Biochemist: The target is a Cyanovirin-N domain-containing protein from leotiomyceta: MQFSTLAFMPVAALLASTAYGAECYSQGHDTNCLNRDGAYSFRQSYCGGNEWQSNGIRYYTGSNGFRGSIDGENLPSQQSCWDSTQNIIDQCIGHKNGGFYTGGGWNVNFNFCT

The starting antibody Fv has heavy (HC) and light (LC) chains, each numbered sequentially: VH: DVQLKQSGPGLVQPSQSLSITCTVSGFSLTDYGIHWVRQSPGKGLEWLGVILWYGREYYNAAFISRLTISKDNSKSQVFFKMNSLQANDTGIYYCGREIRLLIMDYWGQGTSVTVSS VL: DIQMTQTTSSLSASLGDRVTISCRASQDISNYLNWYQQKPDGTVKLLIYYASTLQSGVPSRFSGSGSGTDYSLTISNLEQEDIATYFCQQGYSLLVTFGGGTKLEIK

Co-folded model of the target and the binder:
């Protein structure tokens, strides 16, 4: 019971607490969701426009008639908006209702099924 | 067997605070948001606010100065606290589970609140 | 804010009847319209979401229709247990808003 338990726990906790990246919601795959084209169109509107520059939830209705939302907080740059939303789409679209991206002091929640 | 069970006092003196706990079972608060709605004789059903699964809170602007919603995910509890109650705050207060941002698929049993005038 | 209007506040019907409850939004809400049933004891259940999708466990005599600003809940073959108040609710945007309710009574 020497060093292995203590070394594992502090290292794992530190890595988890400092790791940035996307994670999908536990929510399942609903039928009333933005498709991939809708998610990319929303990403273009949100990150390509000025909505990412202020906090708060935004909505977008895709061409399939279903709506998603992006809820961003303290995004540090336009590039962080592009990267975080891309990572969420890559990991989550088609099999989860959405996901979130955690950065240093900022986050994005991208829900495909609002 | 999704359940939302509400507790809290039903009789409140004017200008006191109302506290209601919504204890959930059959699902995790890290997966679902919890909305609060009240019903009053003068205004019918009135949405008060939400705490989303990722912790973000949104409030009806009419209540934001005196309402706080919070939760403890590990205890499966959502807390509703509203300050400075007046007679027109009398009504039935509900918590409800969101399956998507704005759809409440399961509701608590309601907490009847009377503010004596 | 999006105003939700149920112009009929009270409705009487006989067992076995077909009844329709109307709901109008002050703007296009793109089928983000939900229907709830509140029993006399205060219990509330979701009946219909996204204008026409029946919630699991809800009897098929309930149906929803409409689009844009105009929506309806239809109850076919009315039963005693359907005595309740019925509310529409828009899920298009925050602030969430409800119709005033339609109380259904059996003659």
């Amino acid at each position: 019971m020497q060093f292995s338990t203590l070394a594992f726990m502090p290292v794992a906790a530190l890595l988890a607490s400092t790791a940035y990246g996307a994670e999908c919601y536990s929510q399942g795959h609903d039928t009333n969701c933005l498709n991939r084209d809708g998610a990319y169109s929303f990403r273009q509107s949100y990150c390509g426009g000025n909505e990412w520059q202020s906090n708060g939830i935004r909505y977008y209705t895709g061409s399939n008639g279903f709506r998603g939302s992006i809820d961003g907080e303290n995004l540090p740059s336009q590039q962080s908006c592009w990267d975080s939303t891309q990572n969420i789409i890559d990991q989550c679209i088609g099999h989860k209702n959405g996901g979130f991206y955690t950065g240093g002091g900022w986050n994005v929640n991208f829900n495909f099924c609002t | 067997d999704v359940q939302l069970k509400q507790s809290g006092p039903g009789l409140v003196q004017p200008s006191q605070s109302l506290s209601i706990t919504c204890t959930v079972s059959g699902f995790s608060l890290t997966d679902y948001g919890i909305h609060w709605v009240r019903q009053s004789p003068g205004k019918g059903l009135e949405w008060l606010g939400v705490i989303l699964w990722y912790g973000r809170e949104y409030y009806n602007a009419a209540f934001i100065s005196r309402l706080t919603i919070s939760k403890d995910n590990s205890k499966s509890q959502v807390f509703f606290k509203m300050n400075s109650l007046q007679a027109n705050d009398t009504g039935i207060y509900y918590c409800g589970r969101e399956i998507r941002l704005l759809i409440m698929d399961y509701w608590g049993q309601g907490t009847s609140v009377t503010v004596s005038s | 804010d999006i105003q939700m209007t149920q112009t009929t506040s009270s409705l009487s019907a006989s067992l076995g009847d077909r009844v329709t409850i109307s709901c109008r939004a002050s703007q296009d809400i793109s089928n983000y319209l939900n229907w709830y049933q509140q029993k006399p004891d205060g219990t509330v259940k979701l009946l219909i979401y996204y204008a026409s999708t029946l919630q699991s466990g809800v009897p098929s005599r309930f149906s929803g229709s409409g689009s844009g600003t105009d929506y309806s809940l239809t109850i076919s073959n009315l039963e005693q247990e359907d005595i309740a108040t019925y509310f529409c609710q828009q899920g298009y945007s925050l602030l969430v808003t409800f119709g005033g309710g339609t109380k259904l009574e059996i003659k």

Structural biologist: All the structures are computer models, and the effects on binding are predicted from them rather than measured.

Biochemist: What does the first trial, HC D31N/L52A/Y54F/Y58S, do?

Structural biologist: It is predicted to weaken binding greatly. Originally, HC Y54 and Y58 both hydrogen-bond to target D71, which HC L52 grazes, while HC D31 bonds to target S26. The variant cannot be placed reliably. Removing one tyrosine's hydroxyl and the other's ring plausibly disrupts the bonds to target D71, though no mutation is isolated.

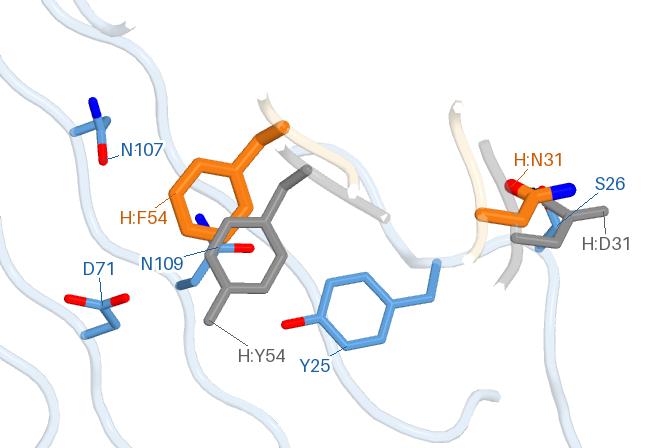
HC Y54F and D31N near target S26 and D71, with old side chains gray, new ones orange and target residues blue. Only one of the repeated predictions is pictured each time, with dashes for its possible hydrogen bonds; the text follows the consensus of the predictions, so the two can differ.

Biochemist: What about HC Y54F with LC L95S?

Structural biologist: This pair is also expected to hurt badly, and its binding geometry is uncertain. LC L95 has no consistent target contact, so suspicion falls on HC Y54F: phenylalanine keeps the ring but cannot donate a hydrogen bond to target D71.

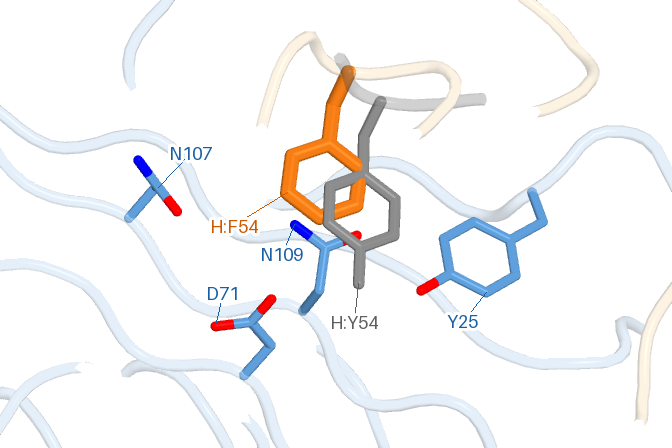
HC Y54F beside target D71, N107 and N109.

Biochemist: And HC W53S/R100Y with LC Y49F?

Structural biologist: Binding is predicted to weaken sharply. Beforehand, HC W53 rests against target Y25, HC R100 forms a salt bridge with target D30, and LC Y49 has no lasting contact. Tyrosine cannot replace arginine's charge, which may matter, but the new arrangement is too uncertain to read.

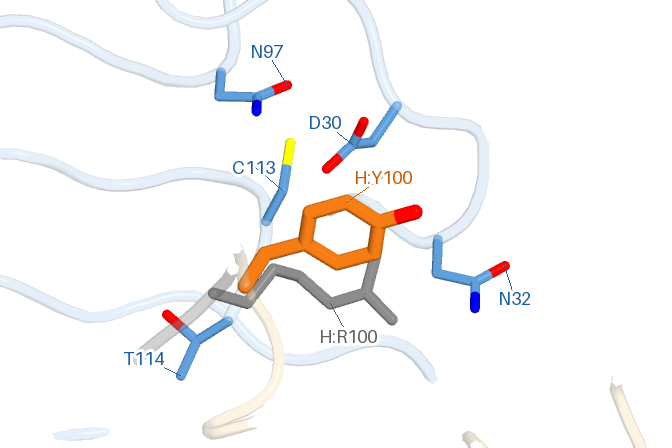
HC R100Y, overlaid on the earlier pose, near target D30, C113 and T114.

Biochemist: How does HC D31K/I99V fare?

Structural biologist: It is expected to hurt, so the start remains the running best. HC K31 keeps the backbone hydrogen bond to target Q27 but loses aspartate's bond to target S26. The shorter HC V99 no longer brushes target Q27, and HC R56 loses its bond to target N107. In this setting, nothing seems to offset those losses.

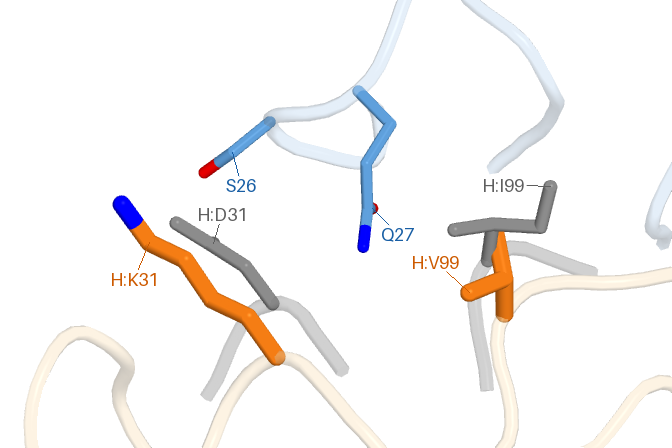
HC D31K and I99V with target S26 and Q27.

Biochemist: What happens with HC L101V/L102H and LC Y32H/S93R?

Structural biologist: They are predicted to weaken binding. HC V101 adds packing against target Y59, and HC H102 hydrogen-bonds to it. However, LC H32 lacks tyrosine's bond to the backbone of target R67, LC R93 finds no stable partner, and HC R100 comes off target C113. The losses apparently outweigh the gains.

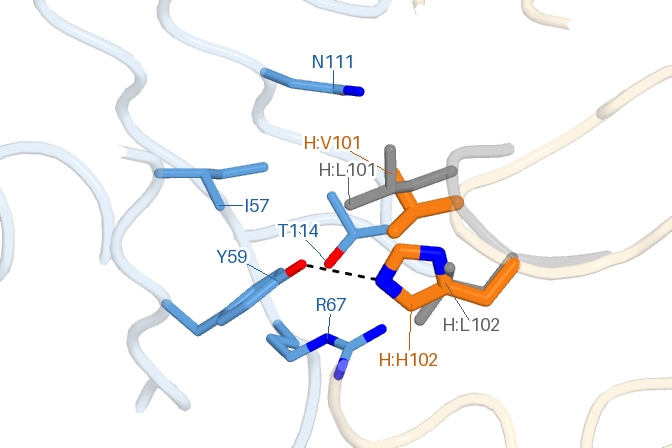
HC L101V and L102H near target Y59, R67 and T114.

Biochemist: And HC D31K/L52F/I99V/L101F?

Structural biologist: This set is expected to help and becomes the running best. The pose shifts: HC F52 lies against target I57, where leucine only grazed target D71, and HC F101 trades packing on target T114 for a hydrogen bond between their backbones. HC R100 gains bonds to the backbone of target T31, N32 and C113. Since HC D31K/I99V alone is unfavorable, the phenylalanines appear responsible, singly or together.

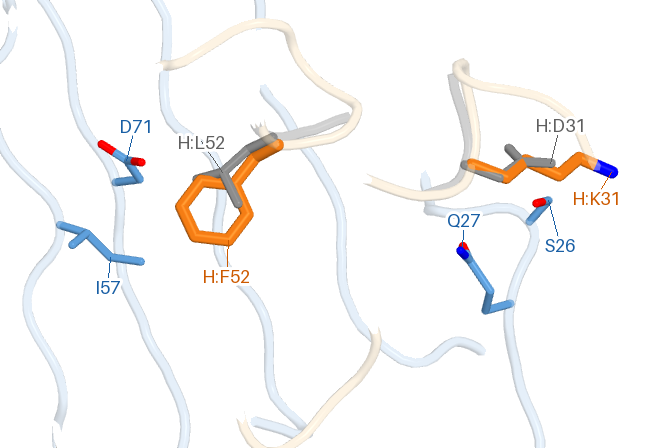
HC D31K and L52F near target Q27, I57 and D71, with the old binder overlaid on the new pose.

Biochemist: On that design, what do HC Y54N/R56D and LC Y50F/Y92T do?

Structural biologist: They are predicted to weaken binding severely, leaving no dependable pose. HC R56 normally pairs with target D71 and E73, so aspartate would probably be repelled. HC Y54N also removes a ring from that patch. The LC mutations alter residues near target F66 and R67, and their share is unclear.

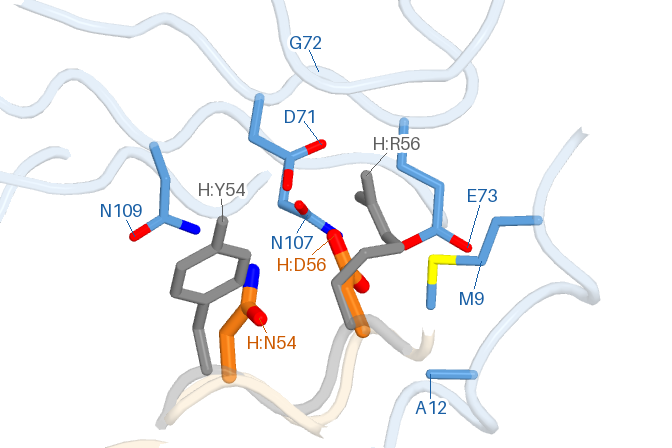
HC R56D and Y54N, overlaid on the earlier pose, near target D71, E73 and N107.

Biochemist: How about HC K31S/R56Q/R100K/F101N?

Structural biologist: That is expected to hurt a great deal, even though HC S31 recovers the bond to target S26 and HC N101 adds one to target T114. Neutral HC Q56 loses both salt bridges. HC K100 stays positive yet loses the bridge to target D30 and the backbone bonds, suggesting that arginine's reach and multiple hydrogen-bond donors matter beyond its charge.

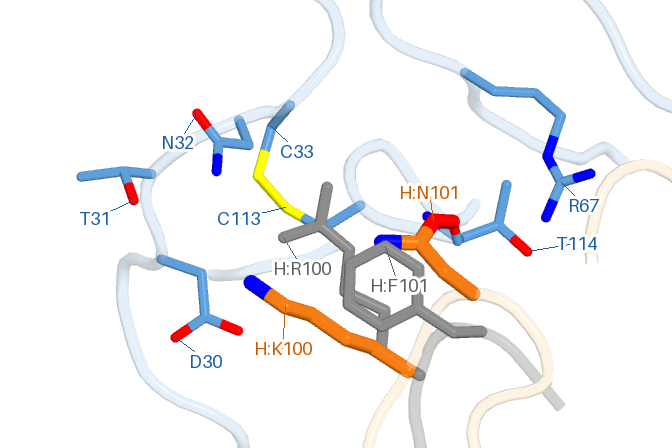
HC R100K and F101N with target D30, C113 and T114.

Biochemist: What comes of HC K31D/F52L/W53P/F101P?

Structural biologist: Binding is predicted to weaken. HC D31 bonds to target Q27 and HC P101 nestles against target Y59, R67 and T114, but HC L52 hardly reaches target I57 and HC P53 loses target Y25. As the pose shifts, HC R100 loses its salt bridge and its bonds to target T31 and N32, an indirect cost that may explain the result.

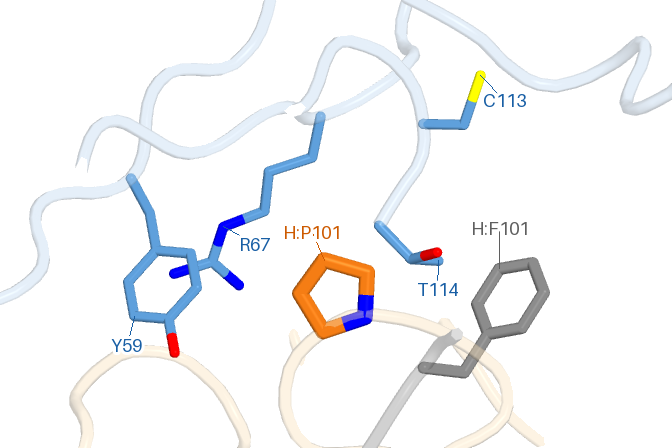
HC F101P beside target Y59, R67 and T114.

Biochemist: And HC T30S/I103V?

Structural biologist: The pair is predicted to strengthen binding and is carried forward. Neither position steadily touches the target before or after, so their own contacts offer no explanation. The pose moves, bringing HC W53 and Y54 against target F100 and HC F101 against target Y59, while HC Y58 loses its bond to the backbone of target I57. The added aromatic packing may be the benefit.

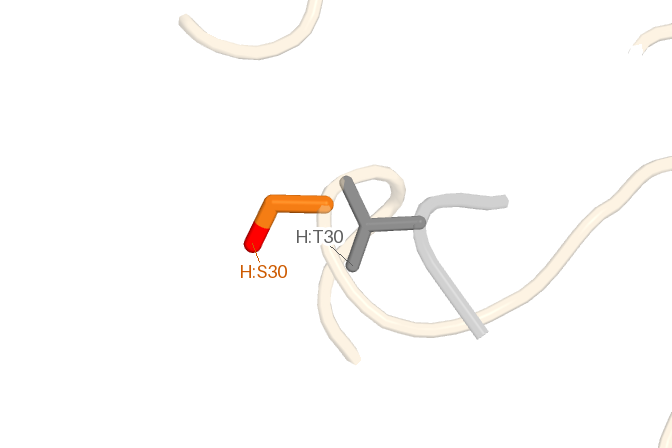
HC T30S, with no target residue close enough to draw.

Biochemist: What does HC R56L/Y58F do?

Structural biologist: It is expected to hurt substantially. Leucine cannot form salt bridges with target D71 and E73, and phenylalanine lacks the hydroxyl that bonds to target D71. The antibody adopts a different pose, with HC L56 on target F100 and HC F58 near target L14 and A16. The acidic patch seems to need polar partners.

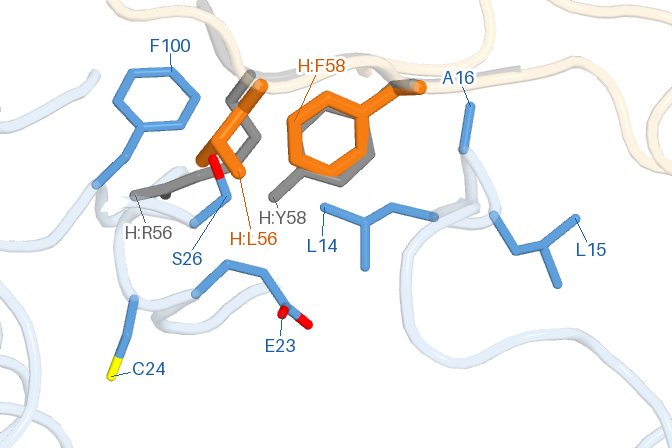
HC R56L and Y58F near target L14, A16 and F100, with the old binder overlaid on the new pose.

Biochemist: How about HC W53P with LC N31K/L95P?

Structural biologist: Together they are expected to help, giving a new running best. HC P53 gives up target Y25 but keeps target F100, while HC K31 gains contact with target E23 and a bond to the backbone of target C24. Some hydrogen bonds from HC R56 and LC Y32 disappear. Neither mutated LC position engages the target. The prolines might favor useful loop shapes, but HC W53P also appears in an earlier unfavorable set, so it cannot take sole credit.

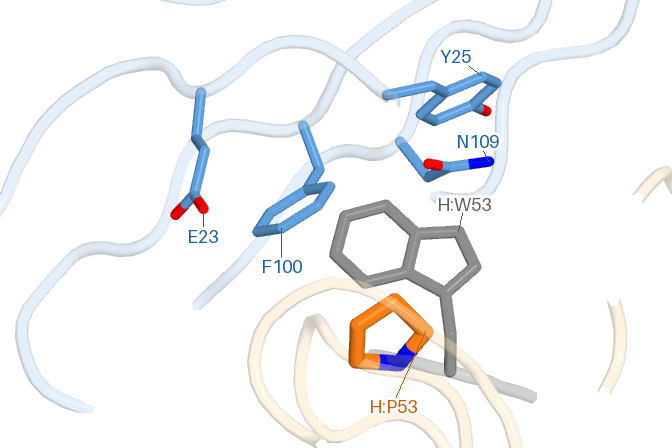
HC W53P near target E23, Y25 and F100.

Biochemist: And HC R56N/R100Q?

Structural biologist: This trial is predicted to weaken binding drastically, and no trustworthy pose emerges. The arginines form salt bridges with target D71, E73 and D30. Shorter, neutral amides can hydrogen-bond but presumably cannot replace that attraction.

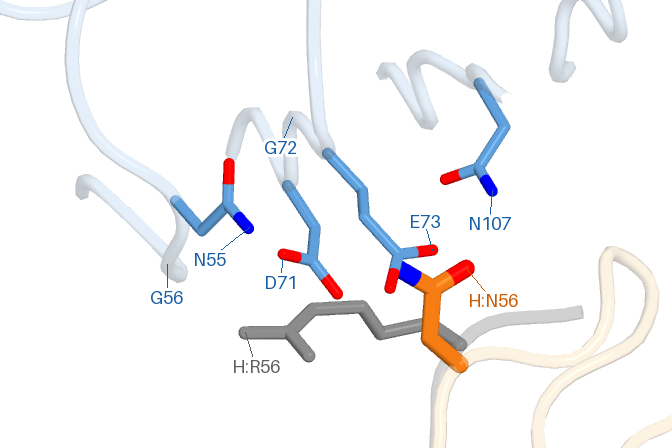
HC R56N, overlaid on the earlier pose, near target D71 and E73.

Biochemist: What about HC P53W/V99I/F101I?

Structural biologist: It is expected to hurt, so it is dropped. HC W53 returns to target Y25, HC I99 leaves target Q27, and HC I101 exchanges target I57 for R67 and G68. In the shifted pose, HC K31 loses its salt bridge to target E23 and its bond to target C24, possibly outweighing the new contacts.

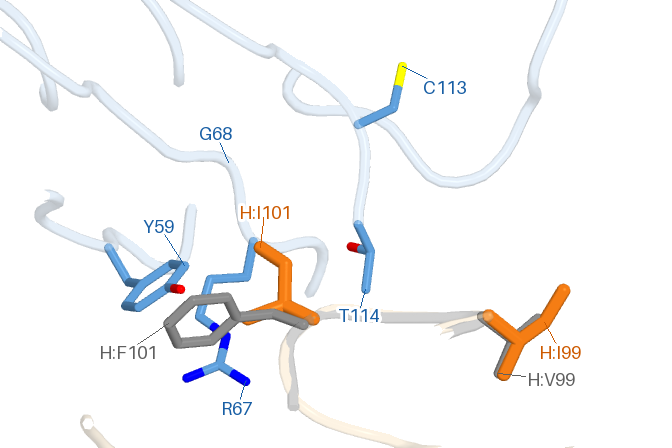
HC F101I and V99I near target Y59, R67 and T114, with the old binder overlaid on the new pose.

Biochemist: How does HC Y32F with LC Y32S fare?

Structural biologist: It is predicted to strengthen binding, and both mutations stay. HC F32 sits against target S26 as tyrosine did, so that hydroxyl looks dispensable. LC S32 loses the hydrogen bond and most contact with target T114, and HC R56 loses its bridge to target E73. These contacts do not explain the gain.

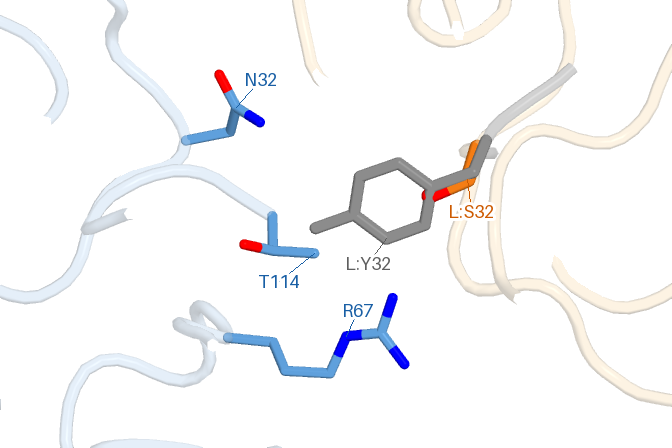
LC Y32S near target N32, R67 and T114.

Biochemist: Which design is best overall?

Structural biologist: The one carrying HC T30S/D31K/Y32F/L52F/W53P/I99V/L101F/I103V and LC N31K/Y32S/L95P, predicted to bind far more strongly than the start: VH: DVQLKQSGPGLVQPSQSLSITCTVSGFSLSKFGIHWVRQSPGKGLEWLGVIFPYGREYYNAAFISRLTISKDNSKSQVFFKMNSLQANDTGIYYCGREVRFLVMDYWGQGTSVTVSS VL: DIQMTQTTSSLSASLGDRVTISCRASQDISKSLNWYQQKPDGTVKLLIYYASTLQSGVPSRFSGSGSGTDYSLTISNLEQEDIATYFCQQGYSLPVTFGGGTKLEIK

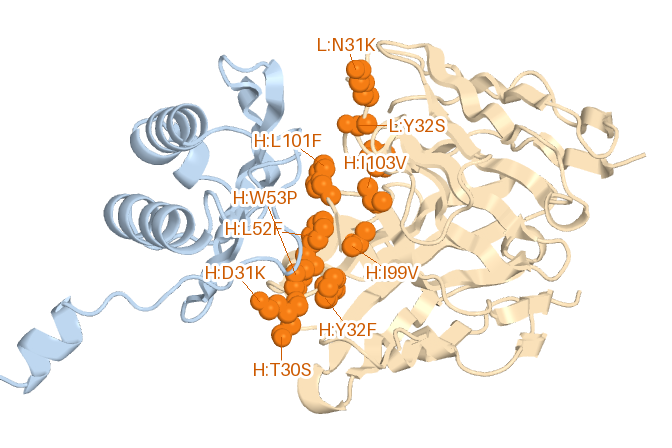
The final complex, with the target pale blue, the binder pale orange and side chains that differ from the start as orange spheres.

Biochemist: What does this target want from a binder?

Structural biologist: The predictions favor arginines at HC 56 and 100, facing target D71 and D30, and tyrosines at HC 54 and 58, whose hydroxyls bond to target D71 while their rings cover target F100 and I57.

Around that core, they favor phenylalanine at HC 101 against target Y59 and T114, along with HC F52, P53 and K31, the last reaching target E23 and C24. Those preferences emerge only in combinations and may depend on the pose. LC Y92 adds contact with target R67.

The predictions argue against neutralizing, reversing or shortening the arginines, or stripping the hydroxyls facing target D71. Conservative mutations away from the interface are worth exploring, provided that core stays in place.